# Side-chain preferences of a helical minibinder against an Enterobacterales inner membrane protein

The surface covered by the binder is a patch of β-strands and adjoining loops on an inner membrane protein from Enterobacterales. Leucine side chains lie there among histidines, a glutamine and residues of both charges. The binder is a 67-residue miniprotein that meets this patch with two helices.

Target sequence, possibly one domain of the protein: MILWKTHLTVSWFTQLFSTLFYVTFEIALLLFPWSPNFIYIWVPSLFLLIIGWYFSQRNINRIKGDLILLNDNRVQWKLHEWRLAKRPWISRFGARLTLESALNNKQITLWVAFDSMAENDWRNFSQLLMQYPDI

Starting binder sequence: SNEADYQELDYLYNTSQAMYRRYYAEQPDMSPEEREEFVREAEAQYRVDEARYDAVLPRVEAARAAQ

Computed backbone of the complex, before any changes:
Amino acid sequence: MILWKTHLTVSWFTQLFSTLFYVTFEIALLLFPWSPNFIYIWVPSLFLLIIGWYFSQRNINRIKGDLILLNDNRVQWKLHEWRLAKRPWISRFGARLTLESALNNKQITLWVAFDSMAENDWRNFSQLLMQYPDI
Amino acid sequence: SNEADYQELDYLYNTSQAMYRRYYAEQPDMSPEEREEFVREAEAQYRVDEARYDAVLPRVEAARAAQ
């Protein structure tokens, strides 16, 4: 039985927060008074931050598609059937779901940002998650 | 084109649901080795199907937004 279905799009809030995180560290590296002997450390660190930001944005862009909540703590995401392994963590900015695969018991974490769906859908989704699995 | 994309999405969903129904029906009679083989084959198929899902989903979203 389907309790709720929503369509997730890429969250600009999550992209912005990730970008601010990496920019803050980049500025800190540029402003720190490094000695010339440490150029072999801080220059590669700048490139690693850029690479880290790139992979962060790529991972955020993968959080899109239909999310279907079923009865008995089951969730459909990315054509797989999952179970909620833990009670969802819910905040005003998003929800964190810990999903366990029905086939191989591997766990993933899915971040569902408040702006990944329409505002009315988010309010309904978050209210439902507060009652899950008691529904 | 847009119809083909909607049909692809329906096909992927229905194929996945059929696989889970089969798994739940057969799992009580499976040996541990049979279960592991089934899971291995299912995961291999899902790698392909997830790529198709990720490819078709933006086209379906673009079609919905164009209305």
């Amino acid at each position: 039985m389907i309790l709720w279905k929503t369509h997730l799009t890429v969250s600009w809030f999550t992209q912005l927060f990730s970008t601010l995180f990496y920019v803050t560290f980049e500025i800190a590296l540029l402003l720190f008074p490094w000695s010339p002997n440490f150029i072999y450390i801080w220059v590669p660190s700048l490139f690693l931050l850029i690479i880290g930001w790139y992979f962060s944005q790529r991972n955020i862009n993968r959080i899109k598609g239909d999310l279907i909540l079923l009865n008995d703590n089951r969730v459909q995401w990315k054509l797989h059937e999952w179970r909620l392994a833990k009670r969802p963590w819910i905040s005003r900015f998003g929800a964190r779901l810990t999903l366990e695969s029905a086939l191989n018991n591997k766990q993933i974490t899915l971040w569902v940002a408040f702006d990944s769906m329409a505002e009315n859908d988010w309010r309904n989704f978050s209210q439902l998650l507060m009652q899950y699995p008691d529904i | 084109s847009n119809e083909a994309d909607y049909q692809e999405l329906d096909y992927l969903y229905n194929t996945s649901q059929a696989m889970y129904r089969r798994y739940y029906a057969e799992q009580p009679d499976m040996s541990p080795e049979e279960r592991e083989e089934f899971v291995r084959e299912a995961e291999a198929q899902y790698r392909v199907d997830e790529a198709r899902y990720d490819a078709v989903l933006p086209r379906v979203e673009a079609a919905r937004a164009a209305q």

In the starting design, the first helix runs past target Q76, L79, E81 and L103, while the second reaches from target L103 and N104 to H7. All structures and binding effects described here are predicted by computation, and none is measured in the laboratory. Each variant is made from the running best, initially the starting design, and compared with it.

## 1. Q17R

Binder Q17, in the first helix, hydrogen-bonds to target Q76. Under Q17R, predicted affinity improves over the starting design, and the variant becomes the running best.

The arginine keeps that bond and also rests against target I2, so its longer reach probably accounts for the gain. Among the accompanying shifts, binder Y13 exchanges a hydrogen bond to target Q76 for one to D66.

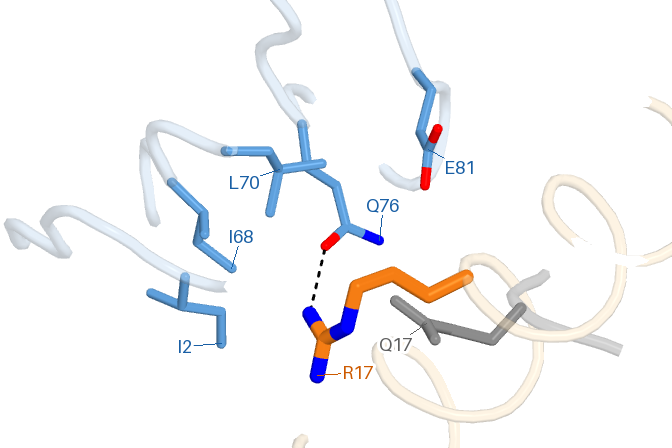
Q17R beside target I2 and Q76, with the old side chain in gray, the new one in orange and target residues in blue. Throughout, dashed lines are the polar contacts of just the one model drawn; some don't hold up in repeat predictions, and the text doesn't count them.

## 2. E43V

In the running best, binder E43 of the second helix only grazes target N104. With E43V, the modelled complex seems more loosely bound, and glutamate stays.

Valine makes the same marginal contact, while binder R17 loses its bond to target Q76 and other contacts form elsewhere. The local contacts do not explain the result, although valine's low helix propensity may contribute.

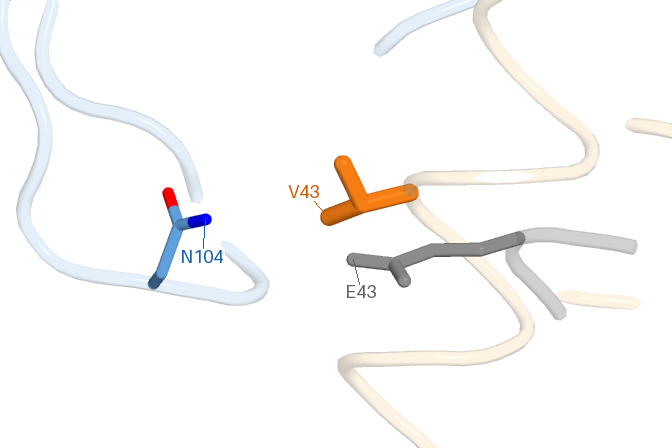
E43V beside target N104.

## 3. Y24V

The binder is altered by Y24V, replacing a first-helix tyrosine that lies against target R74 and A102 and hydrogen-bonds to E81. Its predicted grip is thereby greatly loosened, and the mutation is dropped.

No reliable bound arrangement emerges. Valine is short and has no side-chain donor, so it presumably leaves the carboxylate of target E81 without a partner.

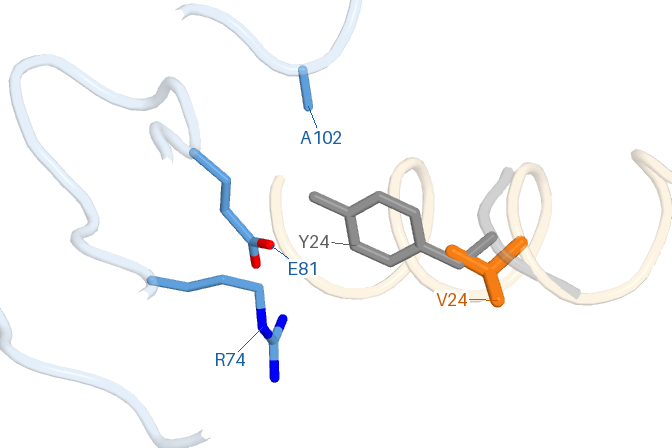
Y24V laid onto the earlier design's pose, with target R74, E81 and A102.

## 4. R64E

Binder R64, late in the second helix, forms a salt bridge with target D66 and both touches and hydrogen-bonds to H7, though it sits near the like charge of target K5. Due to R64E, the computed interaction is undermined, so arginine remains.

The glutamate finds no lasting contact. Losing the links to target H7 and D66 apparently outweighs any relief from repulsion.

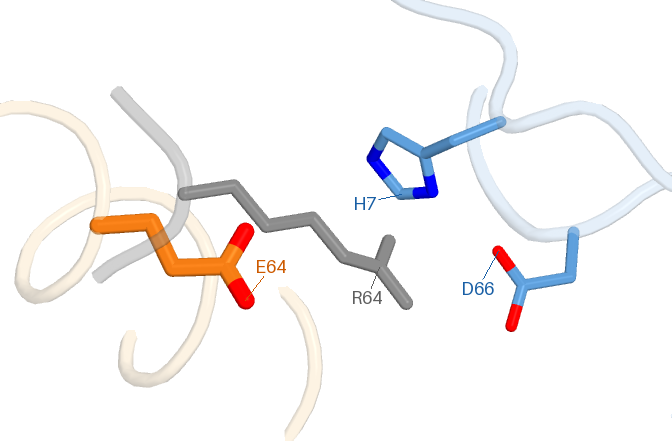
R64E beside target H7 and D66.

## 5. Y24H

Y24H puts a smaller ring in place of the tyrosine that contacts target R74, A102 and E81. With this mutation, the binder is predicted to end up binding better, and Q17R+Y24H becomes the running best.

Histidine preserves the hydrogen bond to target E81 but gives up the packing against R74 and A102, which suggests that the bond matters more. The improvement may come from a small resettling, as binder S16 now leans on target L79 and binder Y46 bonds to the backbone of target K78.

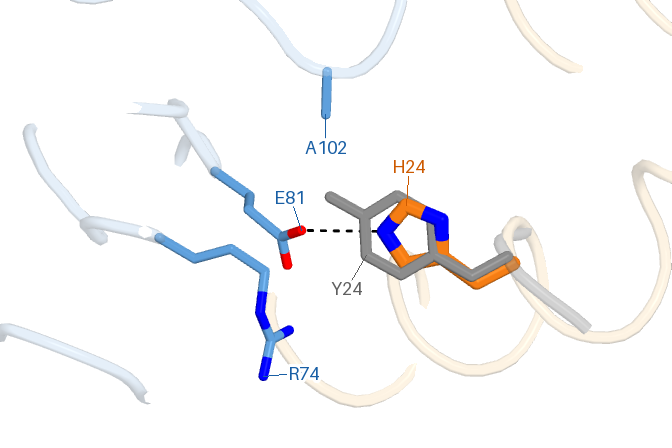
Y24H among target R74, E81 and A102.

## 6. H24L

H24L replaces the binder histidine whose contact is a hydrogen bond to target E81. Predicted affinity is sharply diminished versus the running best, which keeps histidine.

The variant cannot be placed on the target with confidence. Leucine, like valine, offers no side-chain hydrogen bond, supporting the inference that this position needs a donor.

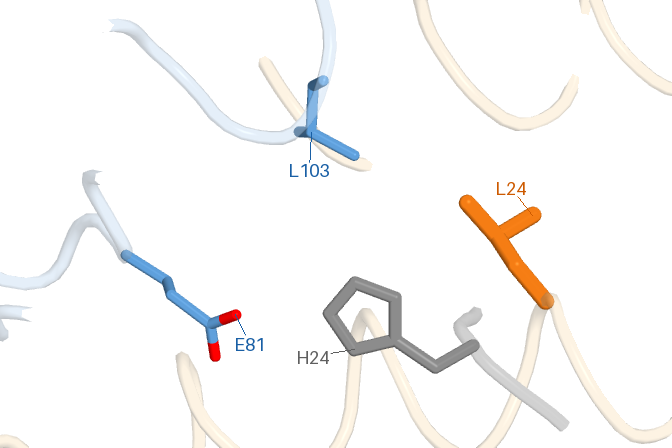
H24L laid onto the earlier design's pose, with target E81 and L103.

## 7. E61W

Binder E61, in the second helix, lies close to the similarly charged target D66. With E61W, the predicted complex seems far more loosely bound, and the variant is set aside.

Tryptophan packs against target H7 and hydrogen-bonds to it, but binder R64 loses those same interactions. Binder Y13 also loses a backbone hydrogen bond with target Q76. The bulky ring may displace a more useful partner, so its new contacts need not be a net gain.

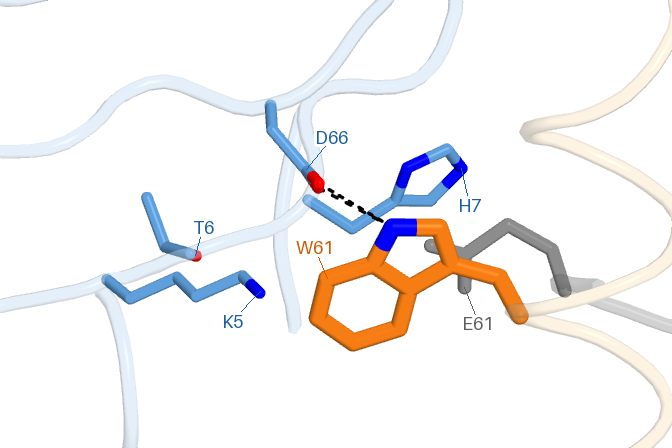
E61W with the old binder laid onto the new pose, near target K5, H7 and D66.

## 8. Y20L

Y20L alters a first-helix tyrosine that nestles against target H80, E81, A102 and L103 and hydrogen-bonds to H80 and the E81 backbone. The binder's modelled grip is thereby loosened severely, and tyrosine is retained.

The prediction yields no trustworthy complex. Leucine is hydrophobic, but probably cannot stand in for a flat ring tipped with a hydroxyl group.

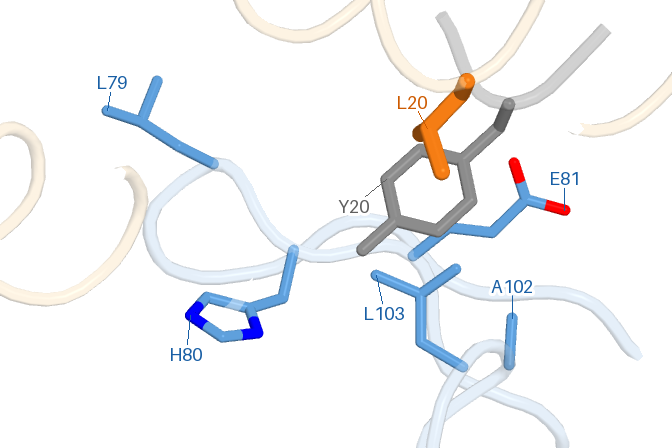
Y20L among target H80, E81, A102 and L103.

## 9. Y20A

Y20A cuts the same tyrosine, seated against target H80, E81, A102 and L103, down to a methyl group. Owing to this mutation, the predicted interaction is badly undermined, and the running best stands.

Again no dependable binding mode appears. Since a very small residue fares poorly too, the likely problem in both variants is the loss of tyrosine's contacts, more than any crowding by leucine.

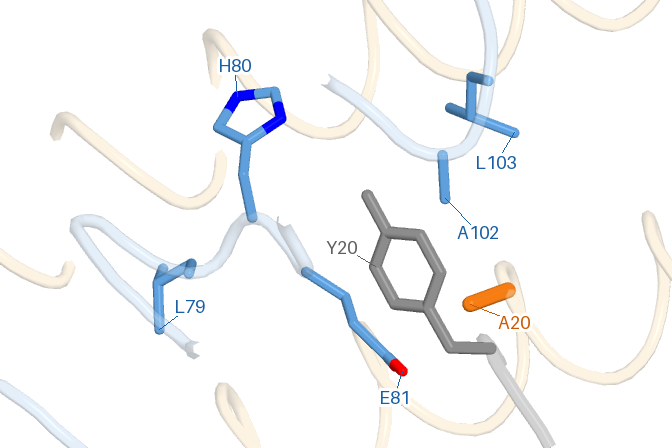
Y20A among target H80, E81, A102 and L103.

## 10. Y13N

Binder Y13, in the first helix, lies against target D66, I68 and L79, hydrogen-bonds to D66 and makes a backbone hydrogen bond with Q76. As for Y13N, the binder is expected to bind better, making Y13N+Q17R+Y24H the running best.

Asparagine gives up the ring's packing, keeps both bonds and adds another to target Q76. Nearby, binder D10 gains a salt bridge with target K5. A compact amide, able to donate and accept hydrogen bonds, seems well suited to these polar strand residues.

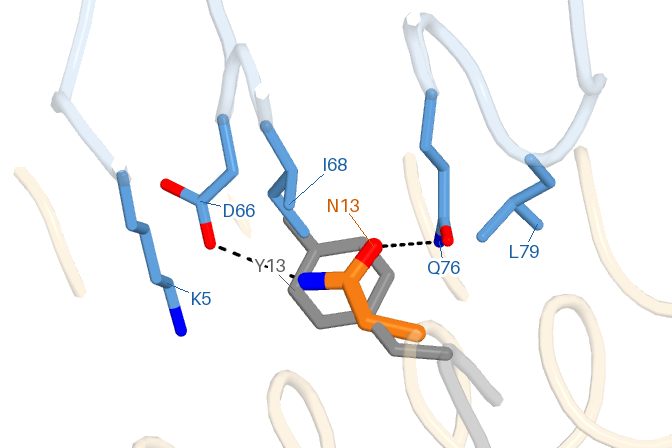
Y13N among target K5, D66, I68, Q76 and L79.

## 11. R64Y

R64Y replaces the binder arginine that engages target H7 and pairs with the charge of D66. Computed affinity is diminished relative to the running best, and the mutation is not kept.

Tyrosine makes no persistent contact, and binder R17 loses its bond to target Q76. Together with R64E, this suggests that the site favors a long, positively charged side chain.

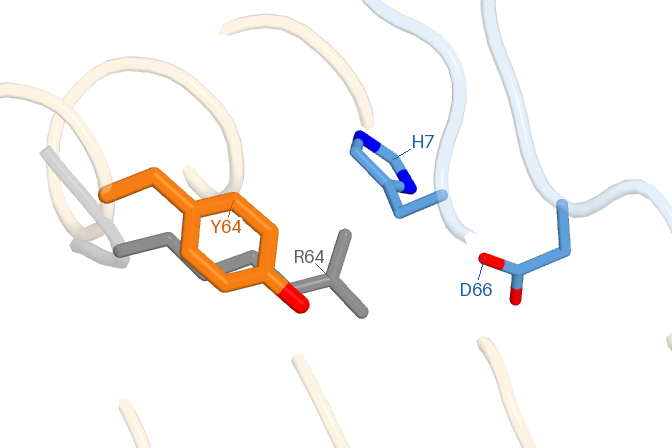
R64Y beside target H7 and D66.

## 12. L57I

Binder L57, in the second helix, rests on target K64 and G65. With L57I, the modelled complex seems much more loosely bound, so leucine stays.

No convincing placement is found for the variant. Because the two residues are isomers, shape is the likely cause: isoleucine branches next to the backbone and may fit poorly where the helix passes over the target's glycine.

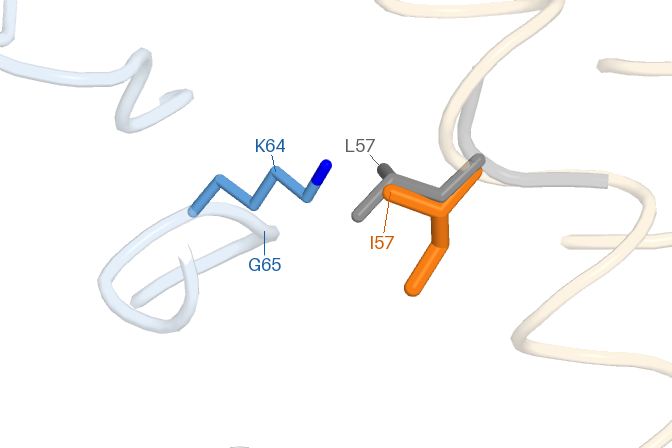
L57I laid onto the earlier design's pose, with target K64 and G65.

## 13. R17D

The binder is changed by R17D at the arginine that touches target I2 and hydrogen-bonds to Q76. Its predicted hold is thereby greatly weakened, and the variant is discarded.

The bound geometry is left uncertain. Aspartate is shorter than either arginine or the original glutamine and may not reach target Q76. Its negative charge may also be unwelcome.

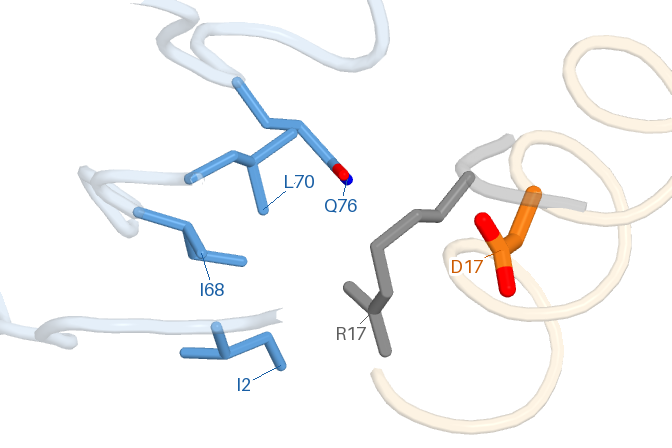
R17D laid onto the earlier design's pose, with target I2, I68, L70 and Q76.

## 14. L57Q

L57Q substitutes a polar side chain for the binder leucine covering target K64 and G65. Due to this mutation, the modelled interaction is undermined, and leucine is again retained.

Glutamine still meets target G65 but no longer K64, while binder E61 picks up a contact with target T9. The loss is milder than with isoleucine, suggesting that shape near the backbone counts for more here than hydrophobicity alone.

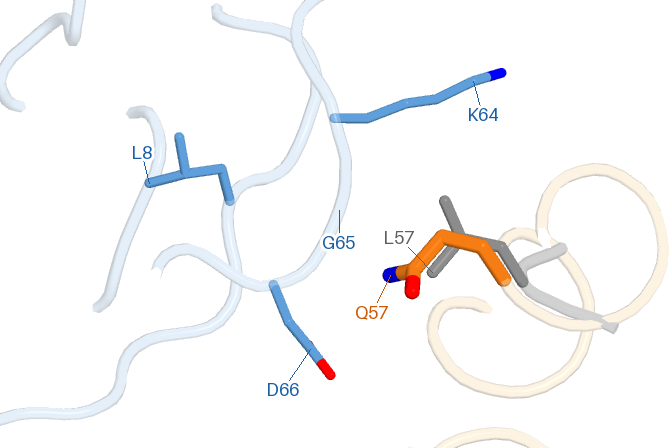
L57Q beside target L8, K64, G65 and D66.

## 15. L12I

Binder L12, in the first helix, sits against target L79. In the case of L12I, the binder ends up with far worse predicted binding, and the running best is unchanged.

Isoleucine still contacts target L79, so the local picture does not explain so large a loss. Farther away, binder R17 loses its bond to target Q76 and binder R64 its salt bridge with target D66. The β-branched residue may shift how the helices sit.

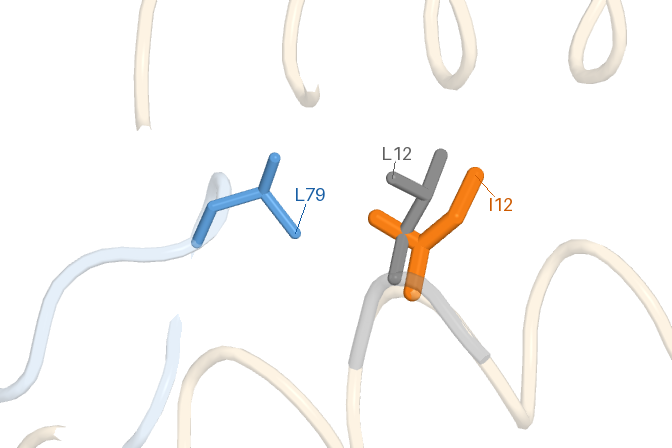
L12I beside target L79.

## 16. H24L

H24L is now made in the design carrying Y13N, where binder H24 still hydrogen-bonds to target E81. Predicted affinity falls far below that of the running best, and histidine stays.

As in variant 6, the binder finds no credible position. The contacts gained with Y13N apparently cannot make up for a missing donor at the other end of the helix's binding face.

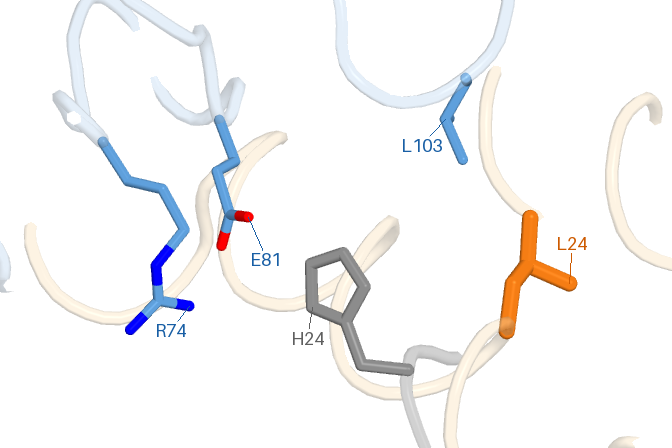
H24L laid onto the earlier design's pose, with target R74, E81 and L103.

## 17. R17E

R17E reverses the charge of the binder residue that contacts target I2 and Q76. With this mutation, the computed complex seems far less tightly bound, and arginine is kept.

Glutamate merely brushes target L70 and Q76. Binder N13 loses a hydrogen bond to target Q76, binder R35 its bond to the target L103 backbone, and binder R64 its salt bridge with target D66. Glutamate is about the size of the original glutamine, so charge is a likelier explanation than length for both acidic variants.

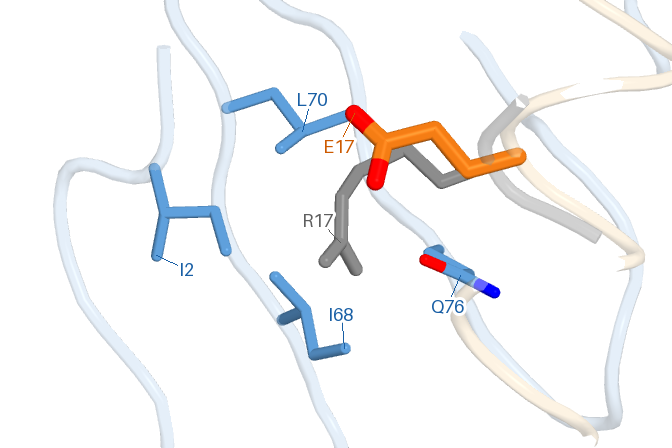
R17E among target I2, I68, L70 and Q76.

## 18. E43R

The binder is altered by E43R, at a glutamate making only glancing contact with target N104. Its predicted grip is thereby loosened drastically, and the mutation is not adopted.

No well-defined complex results, and so slight an original contact does not explain why. With valine also unfavorable, the glutamate may support the binder's own helix or charge balance.

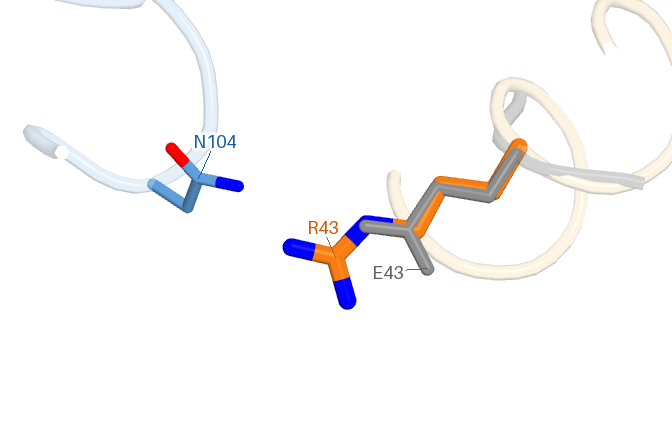
E43R laid onto the earlier design's pose, with target N104.

## The final design and the target's preferences

The best design overall is Y13N+Q17R+Y24H. It is predicted to bind far better than the starting design, and its interface is modelled with confidence.

Final binder sequence: SNEADYQELDYLNNTSRAMYRRYHAEQPDMSPEEREEFVREAEAQYRVDEARYDAVLPRVEAARAAQ

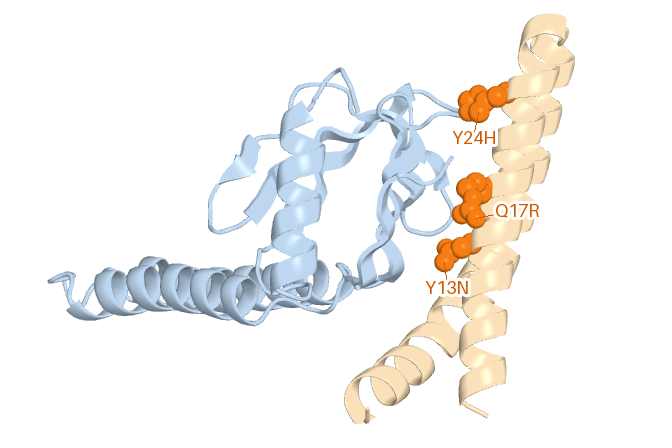
The whole final complex, with the target in pale blue, the binder in pale orange and the side chains of Y13N+Q17R+Y24H as orange spheres.

Along the binder's first helix, the predictions favor a row of hydrogen-bonding side chains. Position 13 does well with a compact amide linking target D66 and Q76, and position 17 with an arginine reaching target I2 and Q76. Position 20 calls for tyrosine against target H80, E81, A102 and L103, and position 24 for a donor to target E81, with histidine preferred to tyrosine.

They also favor leucine at binder positions 12 and 57, the former against target L79 and the latter over target K64 and G65, and arginine at position 64 to engage target H7 and D66. Binder S16, Y23, R35, V39, Y46 and Y53 surround target L79 and L103, and binder D10 pairs with target K5, but these positions remain untested.

The predictions disfavor acidic residues at binder position 17, aliphatic residues at 20 and 24, isoleucine at 12 and 57, glutamine at 57, tryptophan at 61, and glutamate or tyrosine at 64. They favor keeping glutamate at position 43 over valine or arginine, even though it scarcely meets the target.